The target was a TonB C-terminal domain-containing protein from Caulobacter, possibly just one domain of it.

Target sequence: MTWKTTLAYAAAIAALGAAHSAAAEETRDFVTRPVWARTPSVNDMHNHYPVRAGTKGGKAVLECQIDAAGAFSGCTVTSEAPTDVDLGAAALKLSRLFRMKPKDAEGKPVDGRWLTLPIEWKPGRW

Starting antibody Fv, with heavy and light chains each numbered sequentially: VH: QVQLVESGGGVVQPGRSLRLSCAASGFTFSDYSMHWVRQAPGKGLEWVALIGRVSFFIYYSDSVKGRFTISRDNSKNTLYLQLKSLRPDDTAVYYCVGLGPDEPLGQWDHWGQGTLVTVSS VL: DIQMTQSPSSLSASIGDRVTITCRASRHINDYLNWYQHKPGRAPKLLIYEADKLRAGVPSRFSGSGSGTDFTFTISSLQPEDFATYYCQQDYDAPLAFGGGTKVDIK

Backbone model:
């Protein structure tokens, strides 16, 4: 299996129900079909993997707001596994390397909308 | 200031082994993904192998998979390439290449001078 | 695996000419396309990263453009020191890949 599967997971849409804020459901408009202009490379993924996470890999899930240029203007960590090994902090740094096209796959502008972004590190193959 | 210095090249017979080393200085070696790139005589550049900051993120080109082993020792600031079952088409100059963190991207491309491996009978 | 098709394989141009080299990826690689200059007896030198970003200290006559699968490298006014072989290289997915190279001869 190629490392490209890891990058594809970074673009995947996760469970939508968990993405809503607790105070006002449906107050945030989520992009469900993003079109990517840029995603992290194999080097970016490996250079940001935290050493404290060891050799098993791991996953973090972010919620990010998108600006008019398709960049993330703010991200928060909603989960990480395993905990306490800096995966969330690493994912936040990687989030700066994503760029969406200004419109999603349905032609709707992304500016001001939100995205659930899972980021997963899996071991490479020999 | 940044230096990558390859060593260990030489002339060997087919089927033999060599170990290449790359000594790094002038930067925080442990922050860098490291690569080997080779160029056969009269040919273009060919990527060979990648090792991430954590040594279990390792990838090889199909042309060397199963025969070459990339490794690193961060305590010695050294990258290695073990070449086994060498073939004449492995003849090339082998370059050590460091790619650092992605900020700022334009400042972290570091290549060594290369070391020549010649595989002939 | 991603193949990089680079053209032309060689070209000759006069000092002052505009030189254009193209590179096509077999799959969409976003903007993860680098351009290197390689002179005999020296290590390759990175000129352009992320398809269109000029590395610090590289003269402004060098430029790159493109995204996805089709990329272009341009020297706006060829200088004597630009005699070299130029390579595109994708770093989107492993295995990484170089184009076949373009030798630029100055006439």
């Amino acid at each position: 299996m190629t490392w490209k599967t890891t990058l594809a997971y970074a673009a995947a849409i996760a469970a939508l129900g968990a993405a809503h804020s607790a105070a006002a459901e449906e107050t945030r408009d989520f992009v469900t079909r993003p079109v990517w202009a840029r995603t992290p490379s194999v080097n970016d993924m490996h250079n940001h993997y935290p050493v404290r996470a060891g050799t098993k890999g791991g996953k973090a899930v972010l919620e990010c707001q998108i600006d008019a240029a398709g960049a993330f203007s703010g991200c928060t960590v909603t989960s990480e596994a395993p905990t306490d090994v800096d995966l969330g902090a690493a994912a936040l740094k990687l989030s700066r390397l994503f760029r969406m096209k200004p419109k999603d796959a349905e032609g709707k502008p992304v500016d001001g909308r939100w995205l659930t972004l899972p980021i997963e590190w899996k071991p490479g193959r020999w | 200031q940044v230096q990558l210095v390859e060593s260990g090249g030489g002339v060997v017979q087919p089927g033999r082994s060599l170990r290449l080393s790359c000594a790094a200085s002038g930067f925080t070696f442990s922050d860098y993904s490291m690569h080997w790139v080779r160029q056969a005589p009269g040919k273009g550049l060919e990527w060979v192998a990648l090792i991430g900051r954590v040594s279990f993120f390792i990838y090889y080109s199909d042309s060397v998979k199963g025969r070459f082993t990339i490794s690193r020792d961060n305590s010695k600031n050294t990258l290695y390439l073990q070449l086994k079952s060498l073939r004449p088409d492995d003849t090339a100059v082998y370059y050590c290449v460091g790619l650092g963190p992605d900020e700022p991207l334009g400042q972290w491309d570091h290549w060594g001078q290369g070391t020549l491996v010649t595989v002939s009978s | 695996d991603i193949q990089m098709t680079q053209s032309p394989s060689s070209l000759s141009a006069s000092i002052g000419d505009r030189v254009t080299i193209t590179c096509r990826a077999s799959r969409h690689i976003n903007d993860y396309l680098n351009w290197y200059q390689h002179k005999p007896g020296r290590a390759p030198k990175l000129l352009i990263y992320e398809a269109d970003k000029l590395r610090a200290g590289v003269p402004s006559r060098f430029s790159g453009s493109g995204s996805g699968t089709d990329f272009t490298f341009t020297i706006s006014s060829l200088q004597p020191e630009d005699f070299a072989t130029y390579y595109c290289q994708q770093d989107y997915d492993a295995p990484l890949a170089f184009g076949g190279g373009t030798k630029v001869d100055i006439k």

Every structure and every effect on binding described here was a computational prediction, and none was measured.

Against the starting reference, heavy F56Y and F57Q with light N30D were predicted to leave a poorer binder. Heavy F56, in CDR-H2, had rested against target T55 and P123, and F57 against target H46 and Y49, while light N30 only grazed target A37 to T39. The mutant could not be placed reliably, so its contacts were unknown. Trading the ring at 57 for an amide was the most drastic change, but the replacements could not be judged separately.

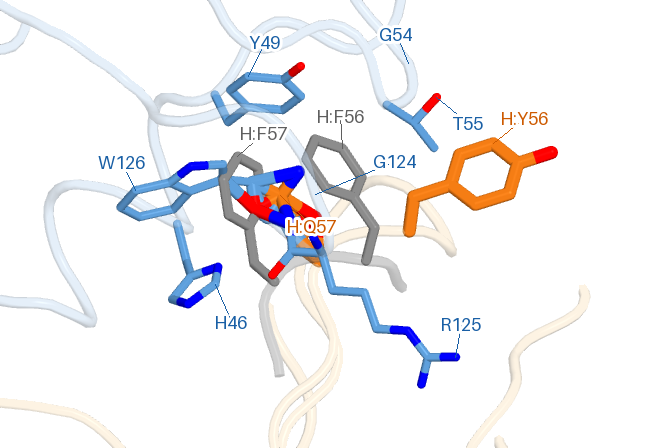
Heavy F56Y and F57Q near target H46, Y49 and T55, with old side chains gray, new ones orange and target residues blue. Dashes in these pictures mark polar contacts in a single prediction; the description keeps to bonds found in a majority of the models.

Heavy D102P with light D91F was predicted to spare affinity. Heavy D102, in CDR-H3, had packed against and hydrogen-bonded to target H48, whereas proline merely brushed target D44. Light 91 stayed at the margin, near target S41 and V42, and light Y92 gained a hydrogen bond to target T39. The H48 contact was either dispensable or compensated for, and the reference was kept.

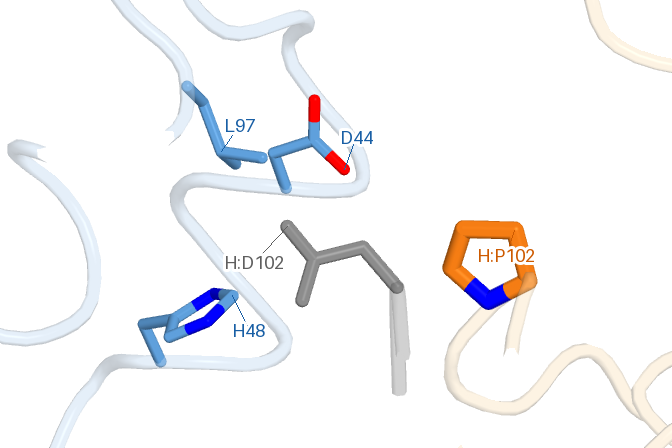
Heavy D102P beside target D44 and H48.

Light N30D alone was predicted to match the reference. Like asparagine, aspartate only skimmed target A37, R38 and T39, and its charge produced no salt bridge with R38. Heavy D102 again lost its hold on target H48 without evident cost.

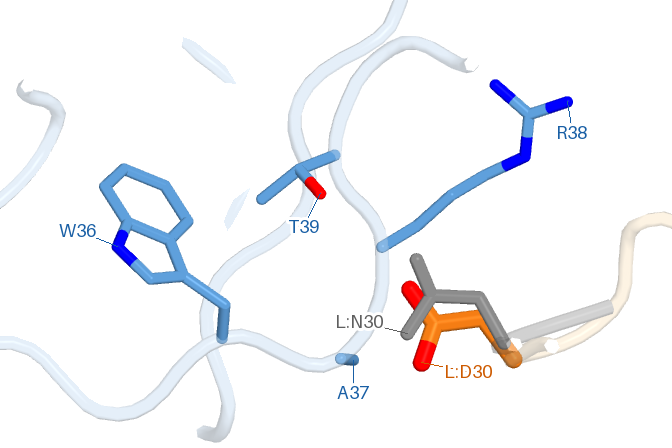
Light N30D beside target A37, R38 and T39.

Heavy F57D with light D31Q and D91Y was predicted to give a weaker binder than the reference. The mutant had no trustworthy binding geometry. It had given up the heavy F57 ring that lay against target H46 and Y49, along with the charge behind light D31's salt bridge to target R38. Either loss could plausibly have hurt, and a contribution from the peripheral light 91 could not be excluded.

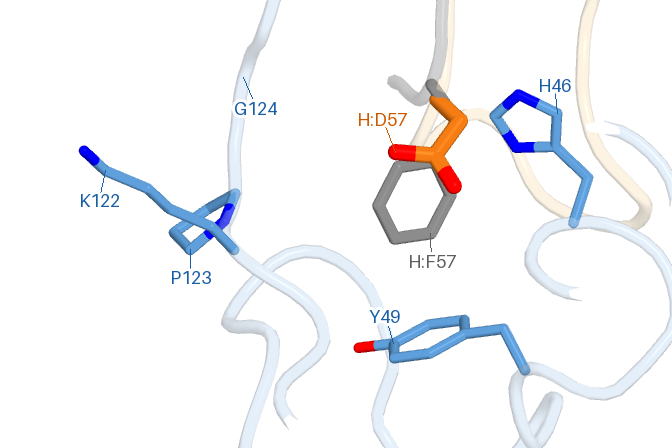
Heavy F57D with target H46, Y49 and K122 to G124.

The heavy S33N and R53I pair left predicted affinity about where it was. Both original residues had hydrogen-bonded to target N47, on a helix. Asparagine at 33 still bonded to N47 and also reached target N43, while isoleucine at 53 kept the packing but could not bond to N47's backbone. Light Y92 also picked up target T39. Gains and losses may have balanced, and neither replacement was kept.

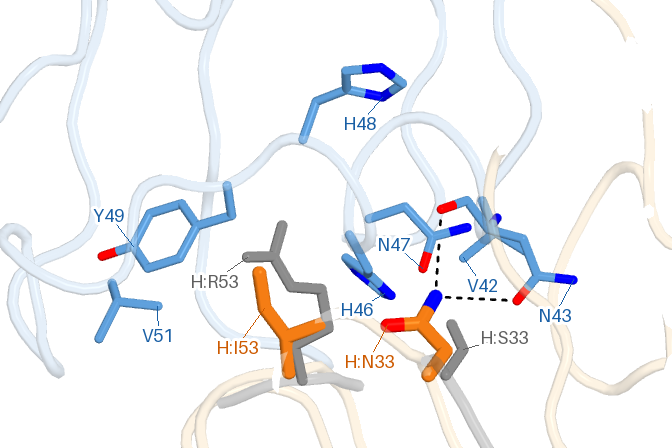
Heavy S33N and R53I with target N43, N47 and neighboring residues.

Heavy D31Q was predicted to stand level with the reference. This CDR-H1 aspartate had only just reached target N47, and glutamine made no lasting contact, so little seemed to be at stake. The contact between heavy D102 and target H48 disappeared here too.

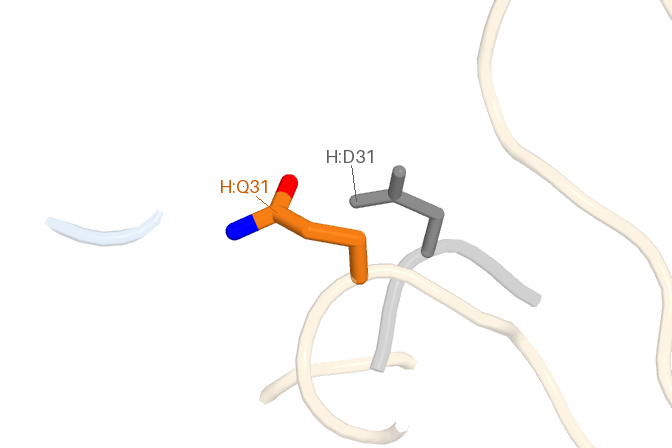
Heavy D31Q, with no target residue close enough to be drawn.

Against the reference, light Y92K was predicted to make a far better binder. Tyrosine at this CDR-L3 position had held target V42 through a backbone-to-backbone hydrogen bond. Lysine preserved that and added hydrogen bonds to the side chain of target T39 and the backbones of T39 and P40. Its flexible, amine-tipped side chain probably suited the exposed oxygens of this loop better than a rigid ring did. The gain came despite heavy D102 letting go of target H48, and this mutant became the reference.

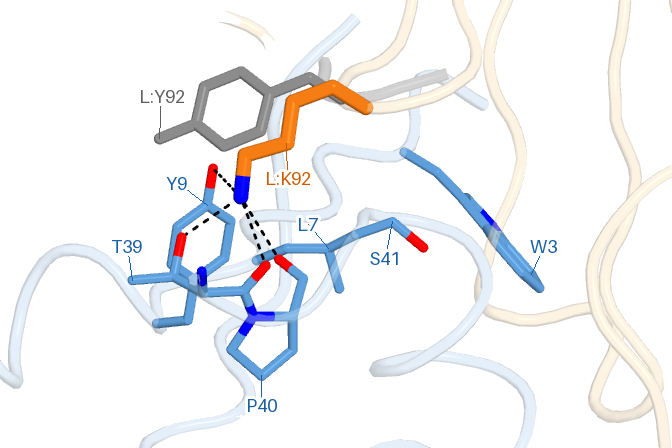
Light Y92K with target T39, P40 and S41.

Heavy S55N with light L96G had no clear effect on predicted affinity. Neither residue at heavy 55 engaged the target steadily, and glycine removed only a faint contact between light L96 and target V42. Heavy F56 gained packing against target K56, G57 and K122, while heavy Y59 slipped off target V42. The reshuffling brought no net benefit, so the reference stayed.

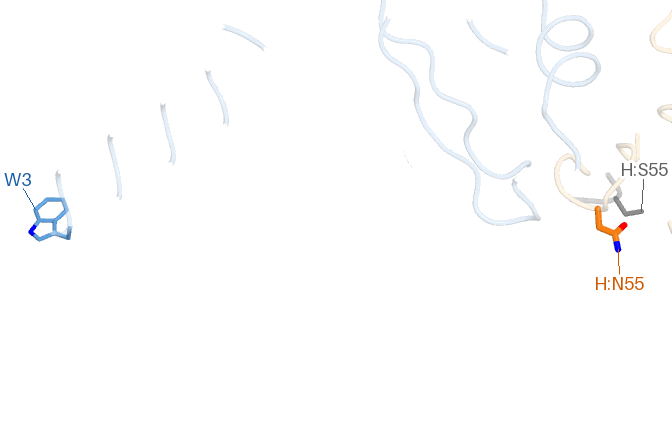
Heavy S55N with target W3.

Heavy F56Y, now on its own, was predicted to equal the reference. Tyrosine retained the packing against target T55 and P123 and also touched target Y49, so the site apparently had room for a hydroxyl without rewarding it. With light N30D also neutral alone, heavy F57Q became the likeliest cause of the first mutant's decline, although the backgrounds differed.

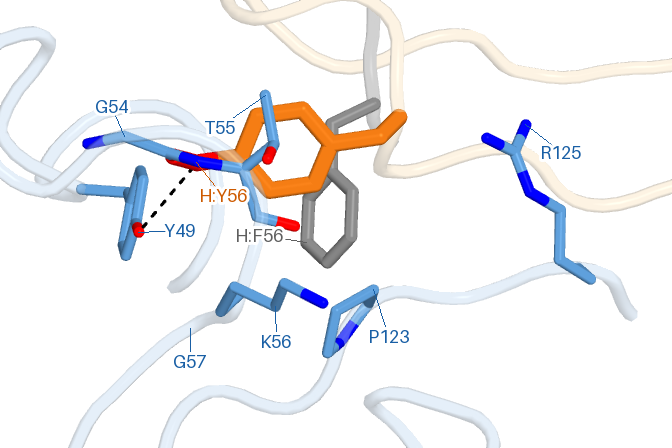
Heavy F56Y among target Y49, T55 and P123.

Compared with the reference, heavy F57R with light D91Y was predicted to yield a better binder. Arginine kept the packing on target H46, exchanged Y49 for W126, and hydrogen-bonded to the backbone of target K122. Next door, heavy I58 formed a backbone hydrogen bond with W126, and heavy F56 reached K122. Heavy S33 switched its bond from target N47 to N43, heavy Y59 lost its bond to H46, and light 91 remained marginal.

Arginine's length and flat guanidinium group may have let it stand in for a ring, though its share of the gain was not isolated. Both replacements were carried into the new reference.

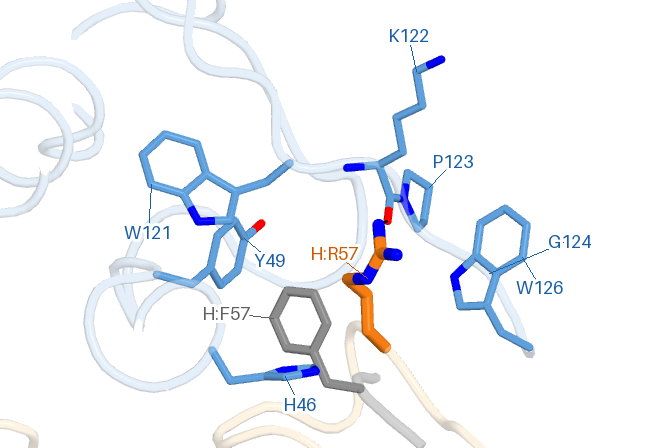
Heavy F57R with target H46, Y49, K122 and W126.

Light Y91N was predicted to preserve affinity. Asparagine grazed target S41, V42 and N43 just as tyrosine had, suggesting that a ring was not needed there. Heavy S33 and the backbone of heavy L99 gained hydrogen bonds to target N47, and heavy R57 touched target P123, without changing the result. Tyrosine stayed.

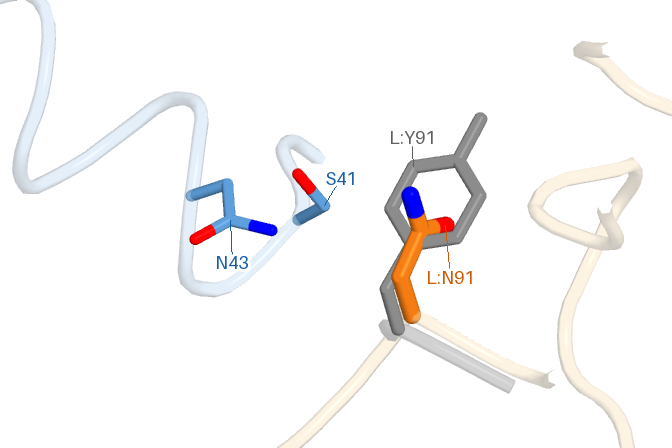
Light Y91N beside target S41 and N43.

The set of heavy F56Y, heavy R57F and light N30D came out even with the reference in predicted binding. The restored F57 lay against target H46, Y49, K122 and P123, but Y56 kept only T55 from a broad patch that had included Y49, W121 and P123. Light D30 held on to target R38 and the T39 backbone while losing the A37 backbone. Heavy I58 lost its bond to target W126, against which heavy Y60 and K65 now packed. Phenylalanine and arginine thus both looked workable at 57, and the reference was unchanged.

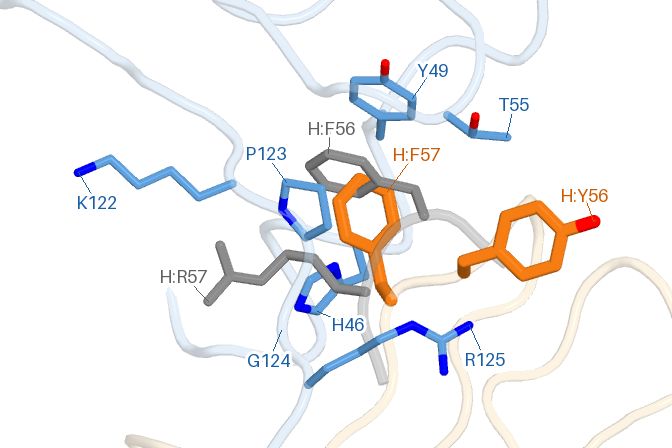
Heavy F56Y and R57F with target H46, Y49, T55, K122 and P123.

Heavy V54L, R57F and L99E together were predicted to make a far stronger binder than the reference. Leucine at 54 kept target V51 but left Y49. Phenylalanine at 57 gave up arginine's contact with W126 and bond to K122, and spread across target H46, Y49, W121, K122 and P123. In CDR-H3, glutamate at 99 kept leucine's packing on target N43 and added a hydrogen bond, a natural pairing of carboxylate and amide.

Around them, heavy R53 traded a bond to the target Y49 backbone for one to N47, F56 moved from target K122 and P123 toward G54, and I58 packed against target R125. Better polar matching and a well-seated ring could both have helped, but no replacement could take sole credit. All three entered the reference.

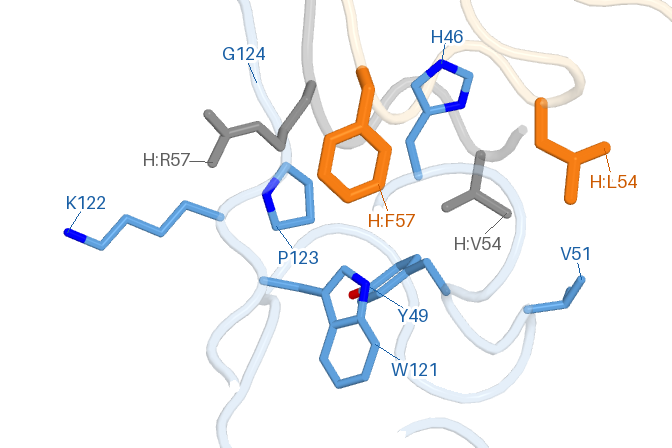
Heavy V54L and R57F with target H46, Y49, V51 and W121 to P123.

Light Y32H with light Y91K made little difference to predicted affinity. Light Y32, in CDR-L1, had covered target R38 through S41, with hydrogen bonds to R38, D44 and the loop backbone. The smaller histidine kept only the T39 backbone bond and packing on S41, and lysine at 91 stayed peripheral. Light N30 gained contacts with target A37 and T39, but heavy L105 left target D44 and N47, and heavy D102 came near the like-charged D44. The contacts did not explain why so much loss cost so little. The reference was retained.

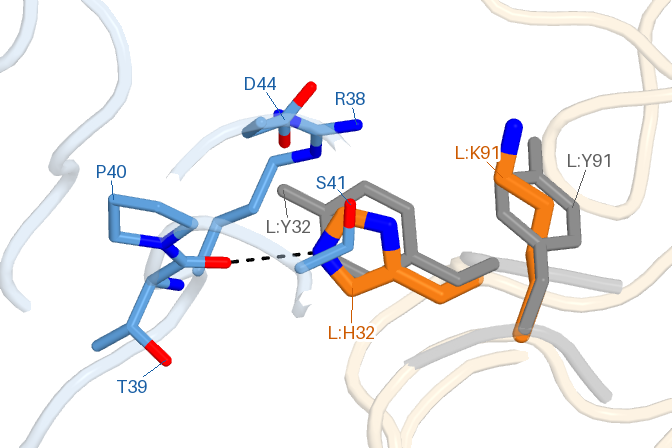
Light Y32H and Y91K with target R38 to S41 and D44.

Heavy Y59R was predicted to fall far short of the reference. Tyrosine had packed against target V42 and W126, whereas arginine only brushed target G124 to W126. Heavy F57 also lost target Y49, W121 and K122, and a new bond from light K92 to the target T39 backbone did not make up for it. The ring probably helped seat CDR-H2 as a whole, and a positive charge near target R125 may have added to the damage.

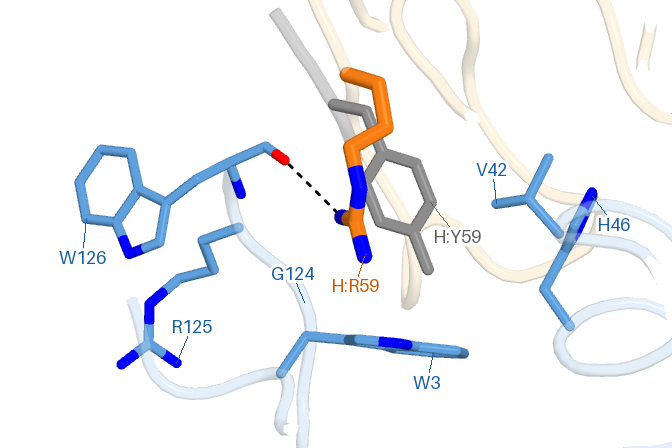
Heavy Y59R with target V42 and G124 to W126.

Against the reference, heavy F57T was predicted to leave a weaker binder. Threonine kept target H46 and touched W3, but lost Y49 and W121 to P123. New contacts from heavy L50 to target H46 and heavy E103 to target H48 did not compensate. A short side chain seemed unable to span this site, which was consistent with phenylalanine and arginine both working and with the poorer aspartate- and glutamine-containing mutants.

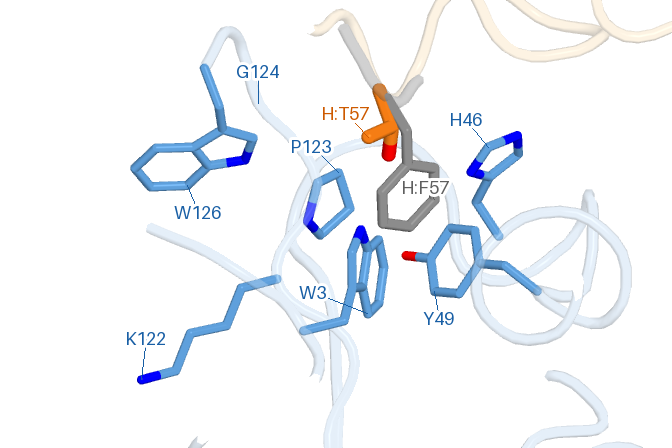
Heavy F57T with target W3, H46, Y49, K122 and P123.

The best design overall carried heavy V54L and L99E with light D91Y and Y92K, and had heavy 57 back at phenylalanine. It was predicted to bind far better than the start, with a confidently modelled interface.

Final sequence: VH: QVQLVESGGGVVQPGRSLRLSCAASGFTFSDYSMHWVRQAPGKGLEWVALIGRLSFFIYYSDSVKGRFTISRDNSKNTLYLQLKSLRPDDTAVYYCVGEGPDEPLGQWDHWGQGTLVTVSS VL: DIQMTQSPSSLSASIGDRVTITCRASRHINDYLNWYQHKPGRAPKLLIYEADKLRAGVPSRFSGSGSGTDFTFTISSLQPEDFATYYCQQYKDAPLAFGGGTKVDIK

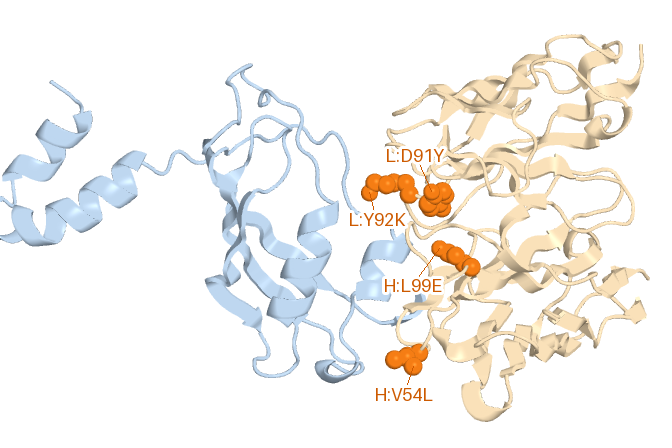
The final complex, with the target pale blue, the binder pale orange and side chains that differ from the start as orange spheres.

On the heavy chain, the predictions favored a large side chain at 57, phenylalanine or arginine, against target H46 and the K122 region, and tyrosine at 59 against target V42 and W126. Around these, the backbones of heavy 56, 58 and 60 paired with the target's G124 to W126 strand, and either phenylalanine or tyrosine served at 56. The best design also met target N43 and N47 with polar partners, heavy E99 and R53, and target V51 with heavy L54, though their individual worth was not established.

On the light chain, the clearest preference was for lysine at 92, donating hydrogen bonds to target T39 and P40. Light D31 and E50 formed salt bridges with target R38, and light Y32 covered the same loop, although histidine was tolerated there in combination. Light 30 and 91, heavy 31 and 55, and the contact with target H48 appeared to matter little. The predictions argued against short or acidic side chains at heavy 57, most directly threonine, and most strongly against exchanging the heavy 59 ring for arginine.